# Shaping an antibody against a bacterial P-II protein

The binder covers a mostly helical surface of a bacterial nitrogen regulatory protein of the P-II family, where charged and polar side chains surround a small nonpolar patch. All structures and effects on binding here are computed by a predictive model, not measured.

Target: MKRKLLTVITEQALERQLVQCIKAAGAHGYTITEARGEGQRGVRNADFDQGANIRVEVVCEANVAQQISEELHRRYFRDFAMVLYLSDVEVLRPEKF

Starting antibody Fv: VH: QVQLQESGAEVMKPGASVKISCKATGYDVLDSDMEWVKQRPGHGLEWIGEIRFFIRKTYYNEKFKGKATFTADTSSNTAYMQLSSLTSEDSAVYYCARYLLPIDYWGQGTTLTVSS VL: DIELTQSPATLSVTPGDSVSLSCRASQSVKISLHWYQQKSHESPRLLIKYASQLESGIPSRFSGSGSGTDFTLSINSVETEDFGMYFCQQNYGSVFTFGGGTKLEIK

Co-folded model of the target and the binder:
Amino acid sequence: MKRKLLTVITEQALERQLVQCIKAAGAHGYTITEARGEGQRGVRNADFDQGANIRVEVVCEANVAQQISEELHRRYFRDFAMVLYLSDVEVLRPEKF
Amino acid sequence: QVQLQESGAEVMKPGASVKISCKATGYDVLDSDMEWVKQRPGHGLEWIGEIRFFIRKTYYNEKFKGKATFTADTSSNTAYMQLSSLTSEDSAVYYCARYLLPIDYWGQGTTLTVSS
Amino acid sequence: DIELTQSPATLSVTPGDSVSLSCRASQSVKISLHWYQQKSHESPRLLIKYASQLESGIPSRFSGSGSGTDFTLSINSVETEDFGMYFCQQNYGSVFTFGGGTKLEIK
């Protein structure tokens, strides 16, 4: 069964807001891991802690992934280091996603 | 149980300023954003701007920069919009509205009448 | 700014009729298009979010469809409580905009 994997790499300070967005969009679950790295958008020295980053992964249907990615882009892209991307995945238990 | 209670109707003279309050009950304002919207009689709705409480940022529609100013007191779960240098064009109903993917609750509206 | 154009401006119907309301965007808003009802002397109420998602507590006779630039709100078997104004709203752009509204009135 085809699904999308939405991956968000951003500042740890946004964790609570990301989770709220994911839940409000109707995703069934998410995974958060610690992340380090550097890129033009992933290392910004603004008003935020630049020492800690997270990777948030959501396996969901395409319309849910689209909703989350558009909301995160509108709400946070201007003010936070953030990388979003979508991958196609095949899930073995599609009723869970 | 989510409610947004706005301050009461105002009648003001041109050149004055007014401050409209919006008190949230049933949720914590830090868990959402808040939008401000203008509705003139016989006109559509115009977005004035928003407060993003958690990140402590405000954003304004360019048409309302210098006209509207947003502030908040998160300890009292209350937001404010000040309108300055009032003219007859500012006569309208003003709404605060909660944004939680998308705008899902509206205040009752504050009617502002600016007359000479 | 992304302009939203609603049509028709007024729709006169008898309770029990089924209707469709149109909202067209001047450029793609993808699925970031929402529908609101505003009855006389009341605040707007959210009906449909993200083009097609029915808000909790809204009767199932309401439905939404579309993506990109063309969107439709449908009401199957209009009830007397449904009369009022209907607005679409987009938040794909940095400036939220609203359509001019469709008035649903009793014939």

HC and LC mark the binder's heavy and light chains; unmarked residues are the target's. Numbering is sequential along each chain, with no antibody scheme.

## The charged surface and its rim

Problem 1. HC Asp33 packs against Arg75 and forms a salt bridge with it. Is asparagine in its place predicted to be an improvement or a regression?

Solution. A regression. No reliable pose emerges, suggesting that the starting design depends on this charge pair.

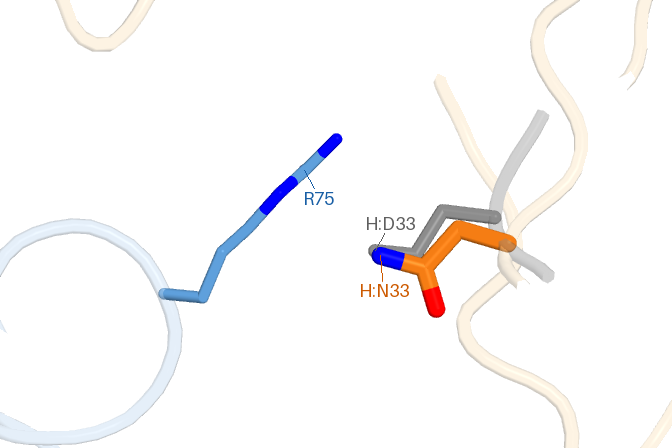
Asparagine in place of HC Asp33 near Arg75, with the old side chain gray, the new orange and target residues blue. Each close-up shows one of several predicted models, with close polar atoms joined by dashes; some don't hold up in repeat predictions, and the text doesn't count them.

Problem 2. LC Tyr92 only grazes Edge-of-site Glu70. Does phenylalanine in its place compromise predicted binding?

Solution. No, it is about the same. The new ring makes no lasting contact, and the hydroxyl probably contributes little.

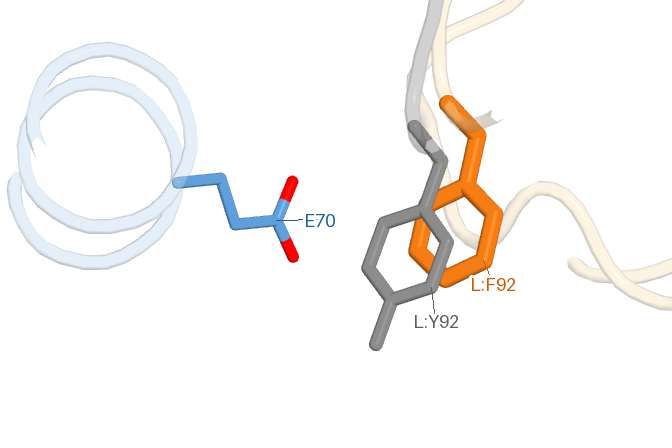
Phenylalanine in place of LC Tyr92, near Glu70.

Problem 3. HC Phe54 rests on Gln17, and HC Lys57 forms a salt bridge with Asp79. Summarise the predicted consequence of serine in place of both.

Solution. Essentially unaltered binding. HC Ser54 hydrogen-bonds to Gln17, while HC Ser57 loses contact. New packing by HC Leu30 on Arg16 and HC Leu100 on Gln20 may compensate.

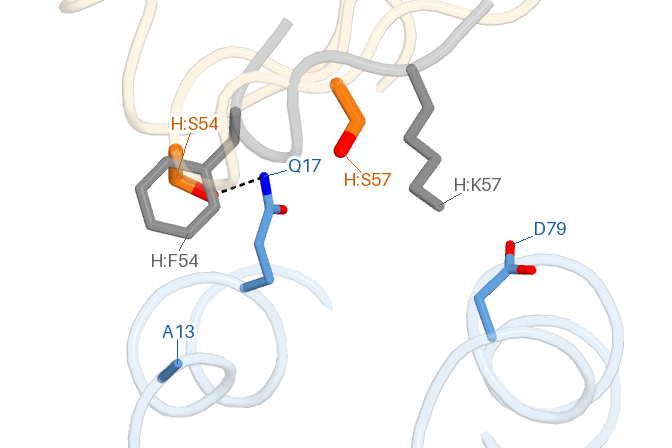
Serines in place of HC Phe54 and HC Lys57, with Ala13, Gln17 and Asp79.

Problem 4. Try lysine in place of HC Arg52, isoleucine in place of HC Tyr59, phenylalanine in place of LC Tyr50 and valine in place of LC Gln53. The originals hydrogen-bond to the Arg75 backbone, Asp79, Glu71 and Gln67, respectively. True or false: the model favors this variant.

Solution. False; it performs on par. All those hydrogen bonds disappear, though LC Phe50 still packs on Gln67. They may be worth little because these polar groups can bond to water instead.

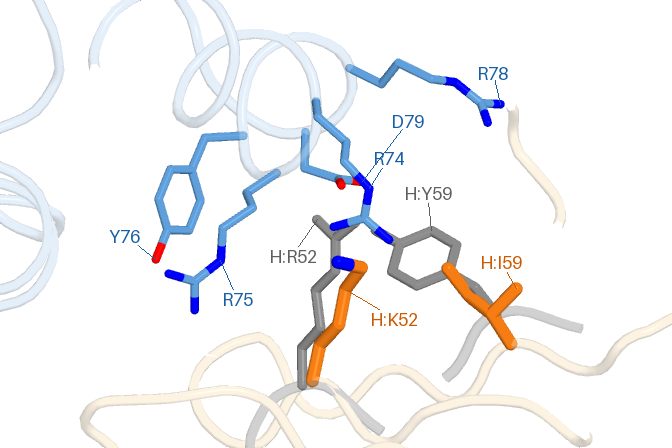
Lysine in place of HC Arg52 and isoleucine in place of HC Tyr59, beside Arg74, Arg75, Arg78 and Asp79.

Problem 5. Take lysine in place of HC Ile55 (which touches Phe80), arginine in place of LC Ile31 (Gln66, Gln67), phenylalanine in place of LC Tyr50 (Gln67, Glu71) and valine in place of LC Phe96 (Arg74). Is the prediction an improvement or a regression?

Solution. A large regression, with no dependable pose. Adding charge at nonpolar contacts and removing the ring against Arg74 are plausible causes, but none is isolated.

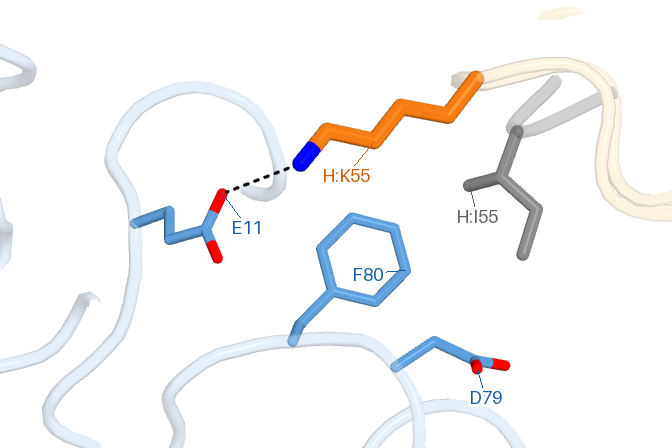
Lysine in place of HC Ile55, with Glu11, Asp79 and Phe80.

Problem 6. Consider glutamate in place of HC Asp31 (paired with Arg16), tyrosine in place of HC Phe54 (on Gln17), tryptophan in place of HC Tyr59 (Arg78, Asp79) and leucine in place of LC Ile31 (Gln66, Gln67). Is predicted binding compromised?

Solution. Yes, severely, and the model cannot place the binder confidently. Each replacement keeps similar chemistry, so added bulk or altered shape may be responsible.

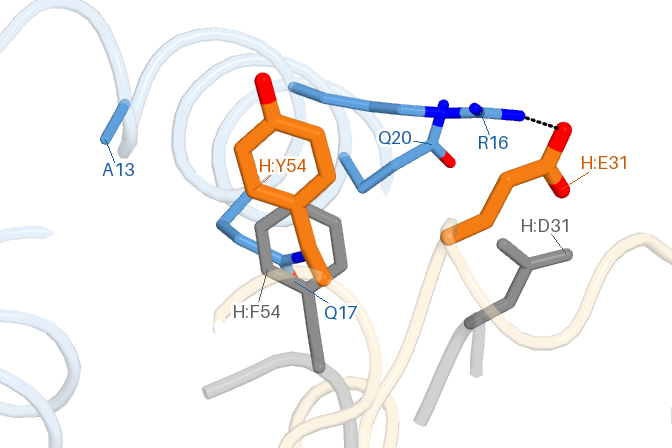
Glutamate in place of HC Asp31 and tyrosine in place of HC Phe54, near Arg16, Gln17 and Gln20.

## Along the helix from Gln66 to Arg75

Problem 7. HC Tyr99, in CDR-H3, hydrogen-bonds to Glu71 and Arg74 and packs on Glu71 and Arg75. What is the predicted consequence of glutamine in its place?

Solution. Enhanced binding, making this the current lead. Glutamine only brushes those residues and HC Leu101 leaves Cys21, but the HC Leu100 backbone now hydrogen-bonds to Arg75. A slimmer side chain may let the loop settle better.

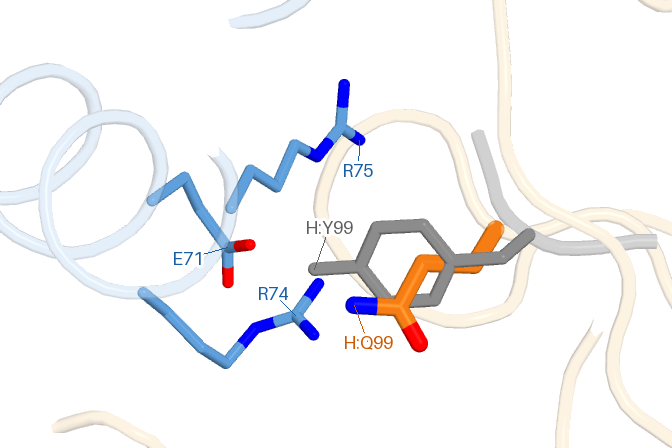
Glutamine in place of HC Tyr99, with Glu71, Arg74 and Arg75.

Problem 8. LC Lys30 forms a salt bridge with Glu70. True or false: methionine in its place would favor binding in the model.

Solution. False; binding would be about the same. Methionine merely skims Gln66 and Glu70, so this salt bridge seems dispensable.

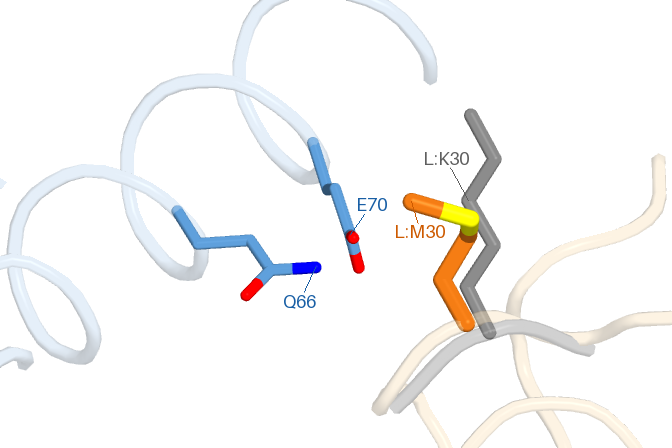
Methionine in place of LC Lys30, near Gln66 and Glu70.

Problem 9. LC Gly93 and LC Ser94, in CDR-L3, make no lasting target contact. Are threonine and asparagine in their respective places a predicted improvement or regression?

Solution. An improvement, and both join the current lead. LC Asn94 packs on Arg74 and hydrogen-bonds to its side chain and backbone, while LC Thr93 grazes it. HC Gln99 also bonds to Arg74, and HC Leu101 regains Cys21, although HC Asp33 loses its salt bridge. Better engagement of Arg74 probably explains the pair's gain.

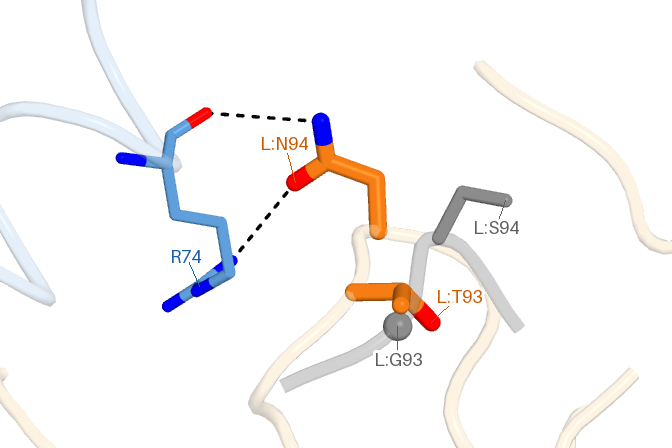
Threonine in place of LC Gly93 and asparagine in place of LC Ser94, beside Arg74.

Problem 10. LC Ile31 packs on Gln66 and Gln67, and LC Phe96 on Arg74. Do histidine and aspartate in their respective places compromise predicted binding?

Solution. Yes. Histidine hardly reaches Gln66, and aspartate forms no steady pair with Arg74 despite its opposite charge. Lost packing at either position could be the cause.

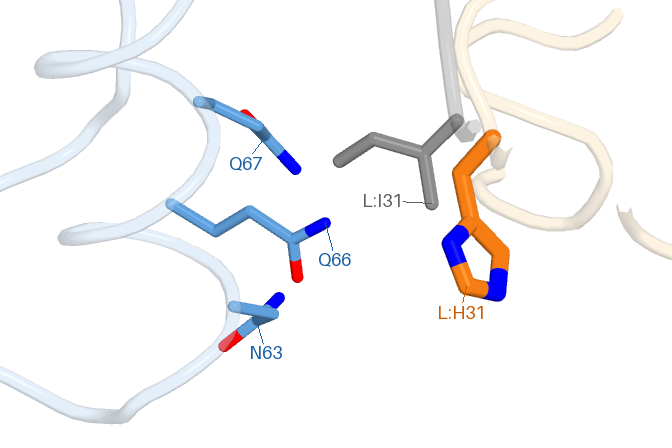
Histidine in place of LC Ile31, with Asn63, Gln66 and Gln67.

Problem 11. Use glycine in place of HC Asp28 (paired with Arg16), phenylalanine in place of LC Tyr50 (Gln67, Glu71), tryptophan in place of LC Tyr92 (grazing Glu70 and Arg74) and serine in place of LC Phe96 (Arg74). Summarise the predicted effect.

Solution. Reduced binding. LC Trp92 packs on Glu70, but glycine and serine lose contact, and LC Phe50 keeps only Gln67. As in steps 5 and 10, a setback accompanies removal of LC Phe96, which implicates that ring without isolating it.

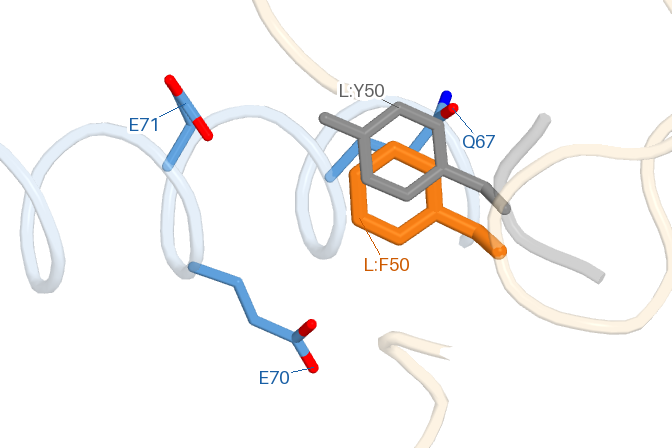
Phenylalanine in place of LC Tyr50, with Gln67, Glu70 and Glu71.

Problem 12. LC Tyr50 packs on Gln67 and Glu71 and hydrogen-bonds to the latter. True or false: isoleucine in its place would favor predicted binding.

Solution. False; it would disfavor it. Isoleucine retains only Gln67, and HC contacts around Arg75 shift. Phenylalanine also loses Glu71 yet is tolerated within step 4, so the flat ring may matter more than the hydroxyl.

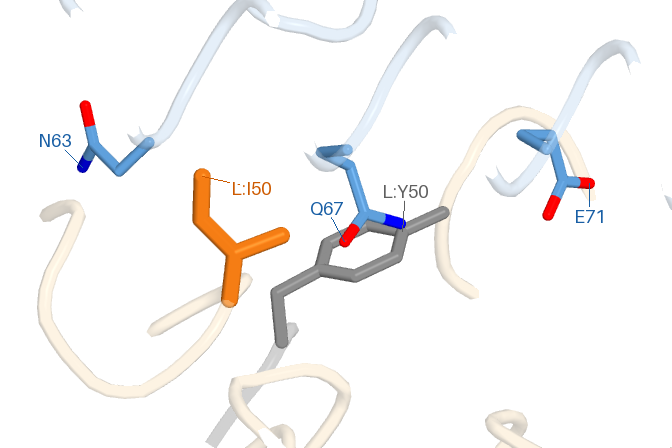
Isoleucine in place of LC Tyr50, with Asn63, Gln67 and Glu71.

## Across the two helices

Problem 13. Put aspartate in place of HC Leu30, whose backbone bonds to Gln17. Around Arg74, put phenylalanine in place of LC Tyr92 and glycine in place of LC Thr93, both light contacts, and serine in place of the hydrogen-bonding LC Asn94. Does the model give an improvement or a regression?

Solution. A regression. The bond to Gln17 goes, and LC positions 93 and 94 release Arg74. Undoing step 9 is a likely cause, though the aspartate may contribute.

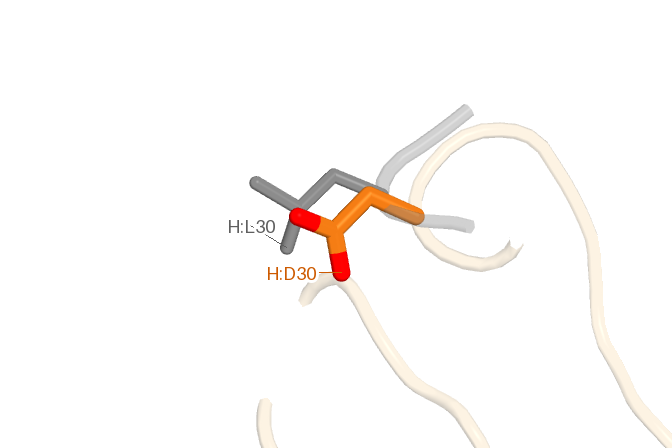
Aspartate in place of HC Leu30, with no target residue near enough to draw.

Problem 14. HC Leu101 packs against Cys21, Ala24, Ala25 and Glu71, and its backbone bonds to Arg75. Does arginine in its place compromise predicted binding?

Solution. Yes, badly; no convincing pose remains. A long, charged side chain probably fits poorly on this largely nonpolar patch, even with Glu71 nearby.

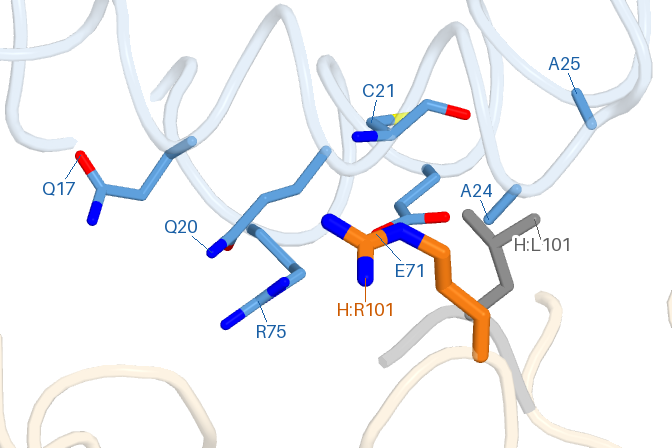
Arginine in place of HC Leu101, among Cys21, Ala24, Ala25, Glu71 and Arg75.

Problem 15. Combine asparagine in place of HC Asp33 (now without steady contact), isoleucine in place of HC Leu100 (Ala24, Arg75), threonine in place of LC Gln53 (grazing Asn63 and Gln67) and glutamine in place of LC Asn91 (bonded to Glu71 and Arg74). What is the predicted consequence?

Solution. Enhanced binding, and all four are kept. HC Ile100 adds packing on Gln20, LC Thr53 hydrogen-bonds to Gln67, and LC Gln91 keeps Glu71 while packing on Arg74. No single replacement can take the credit. HC Asn33, now brushing Arg75, is probably tolerated because, unlike in step 1, there is no salt bridge to lose.

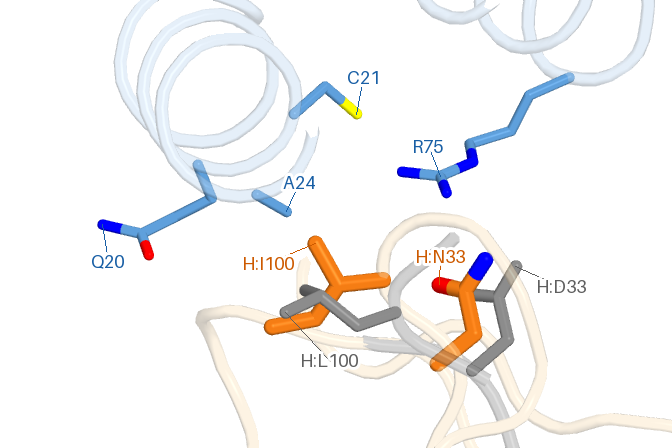
Isoleucine in place of HC Leu100 and asparagine in place of HC Asp33, with Gln20, Cys21, Ala24 and Arg75.

## The whole interface

The best design carries the replacements from steps 7, 9 and 15. It is predicted to bind far better than the start, with a confidently modelled interface.

Final design: VH: QVQLQESGAEVMKPGASVKISCKATGYDVLDSNMEWVKQRPGHGLEWIGEIRFFIRKTYYNEKFKGKATFTADTSSNTAYMQLSSLTSEDSAVYYCARQILPIDYWGQGTTLTVSS VL: DIELTQSPATLSVTPGDSVSLSCRASQSVKISLHWYQQKSHESPRLLIKYASTLESGIPSRFSGSGSGTDFTLSINSVETEDFGMYFCQQQYTNVFTFGGGTKLEIK

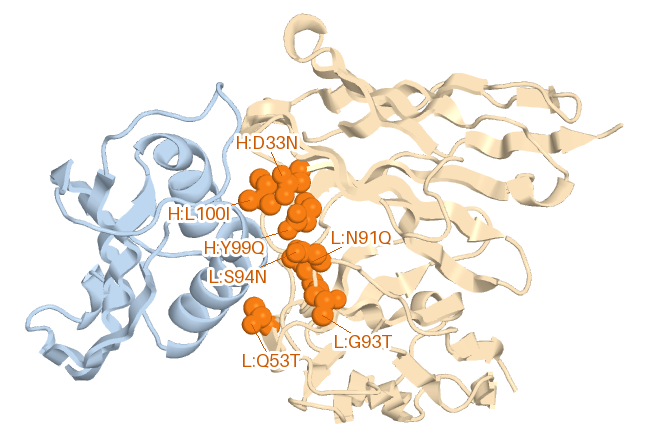
The final complex, target pale blue and binder pale orange, with changed side chains as orange spheres.

The predictions favor nonpolar side chains at HC 100 and 101, covering the patch around Cys21, Ala24 and Ala25, with glutamine rather than tyrosine at HC 99 beside Glu71. Arg74 is well served by the amides of LC Gln91 and LC Asn94, the ring of LC Phe96 and the charge of HC Glu50. An aromatic at LC 50 suits Gln67. The best design also keeps HC Asp28 and HC Asp31 against Arg16, and isoleucines at HC 55 and LC 31 against Phe80 and Gln66, though these are never tested singly.

The salt bridges to Glu70 and Asp79 appear optional. The predictions argue against arginine on the nonpolar patch, against removing the rings at LC 50 and LC 96, and against neutralising HC Asp33 while it still pairs with Arg75.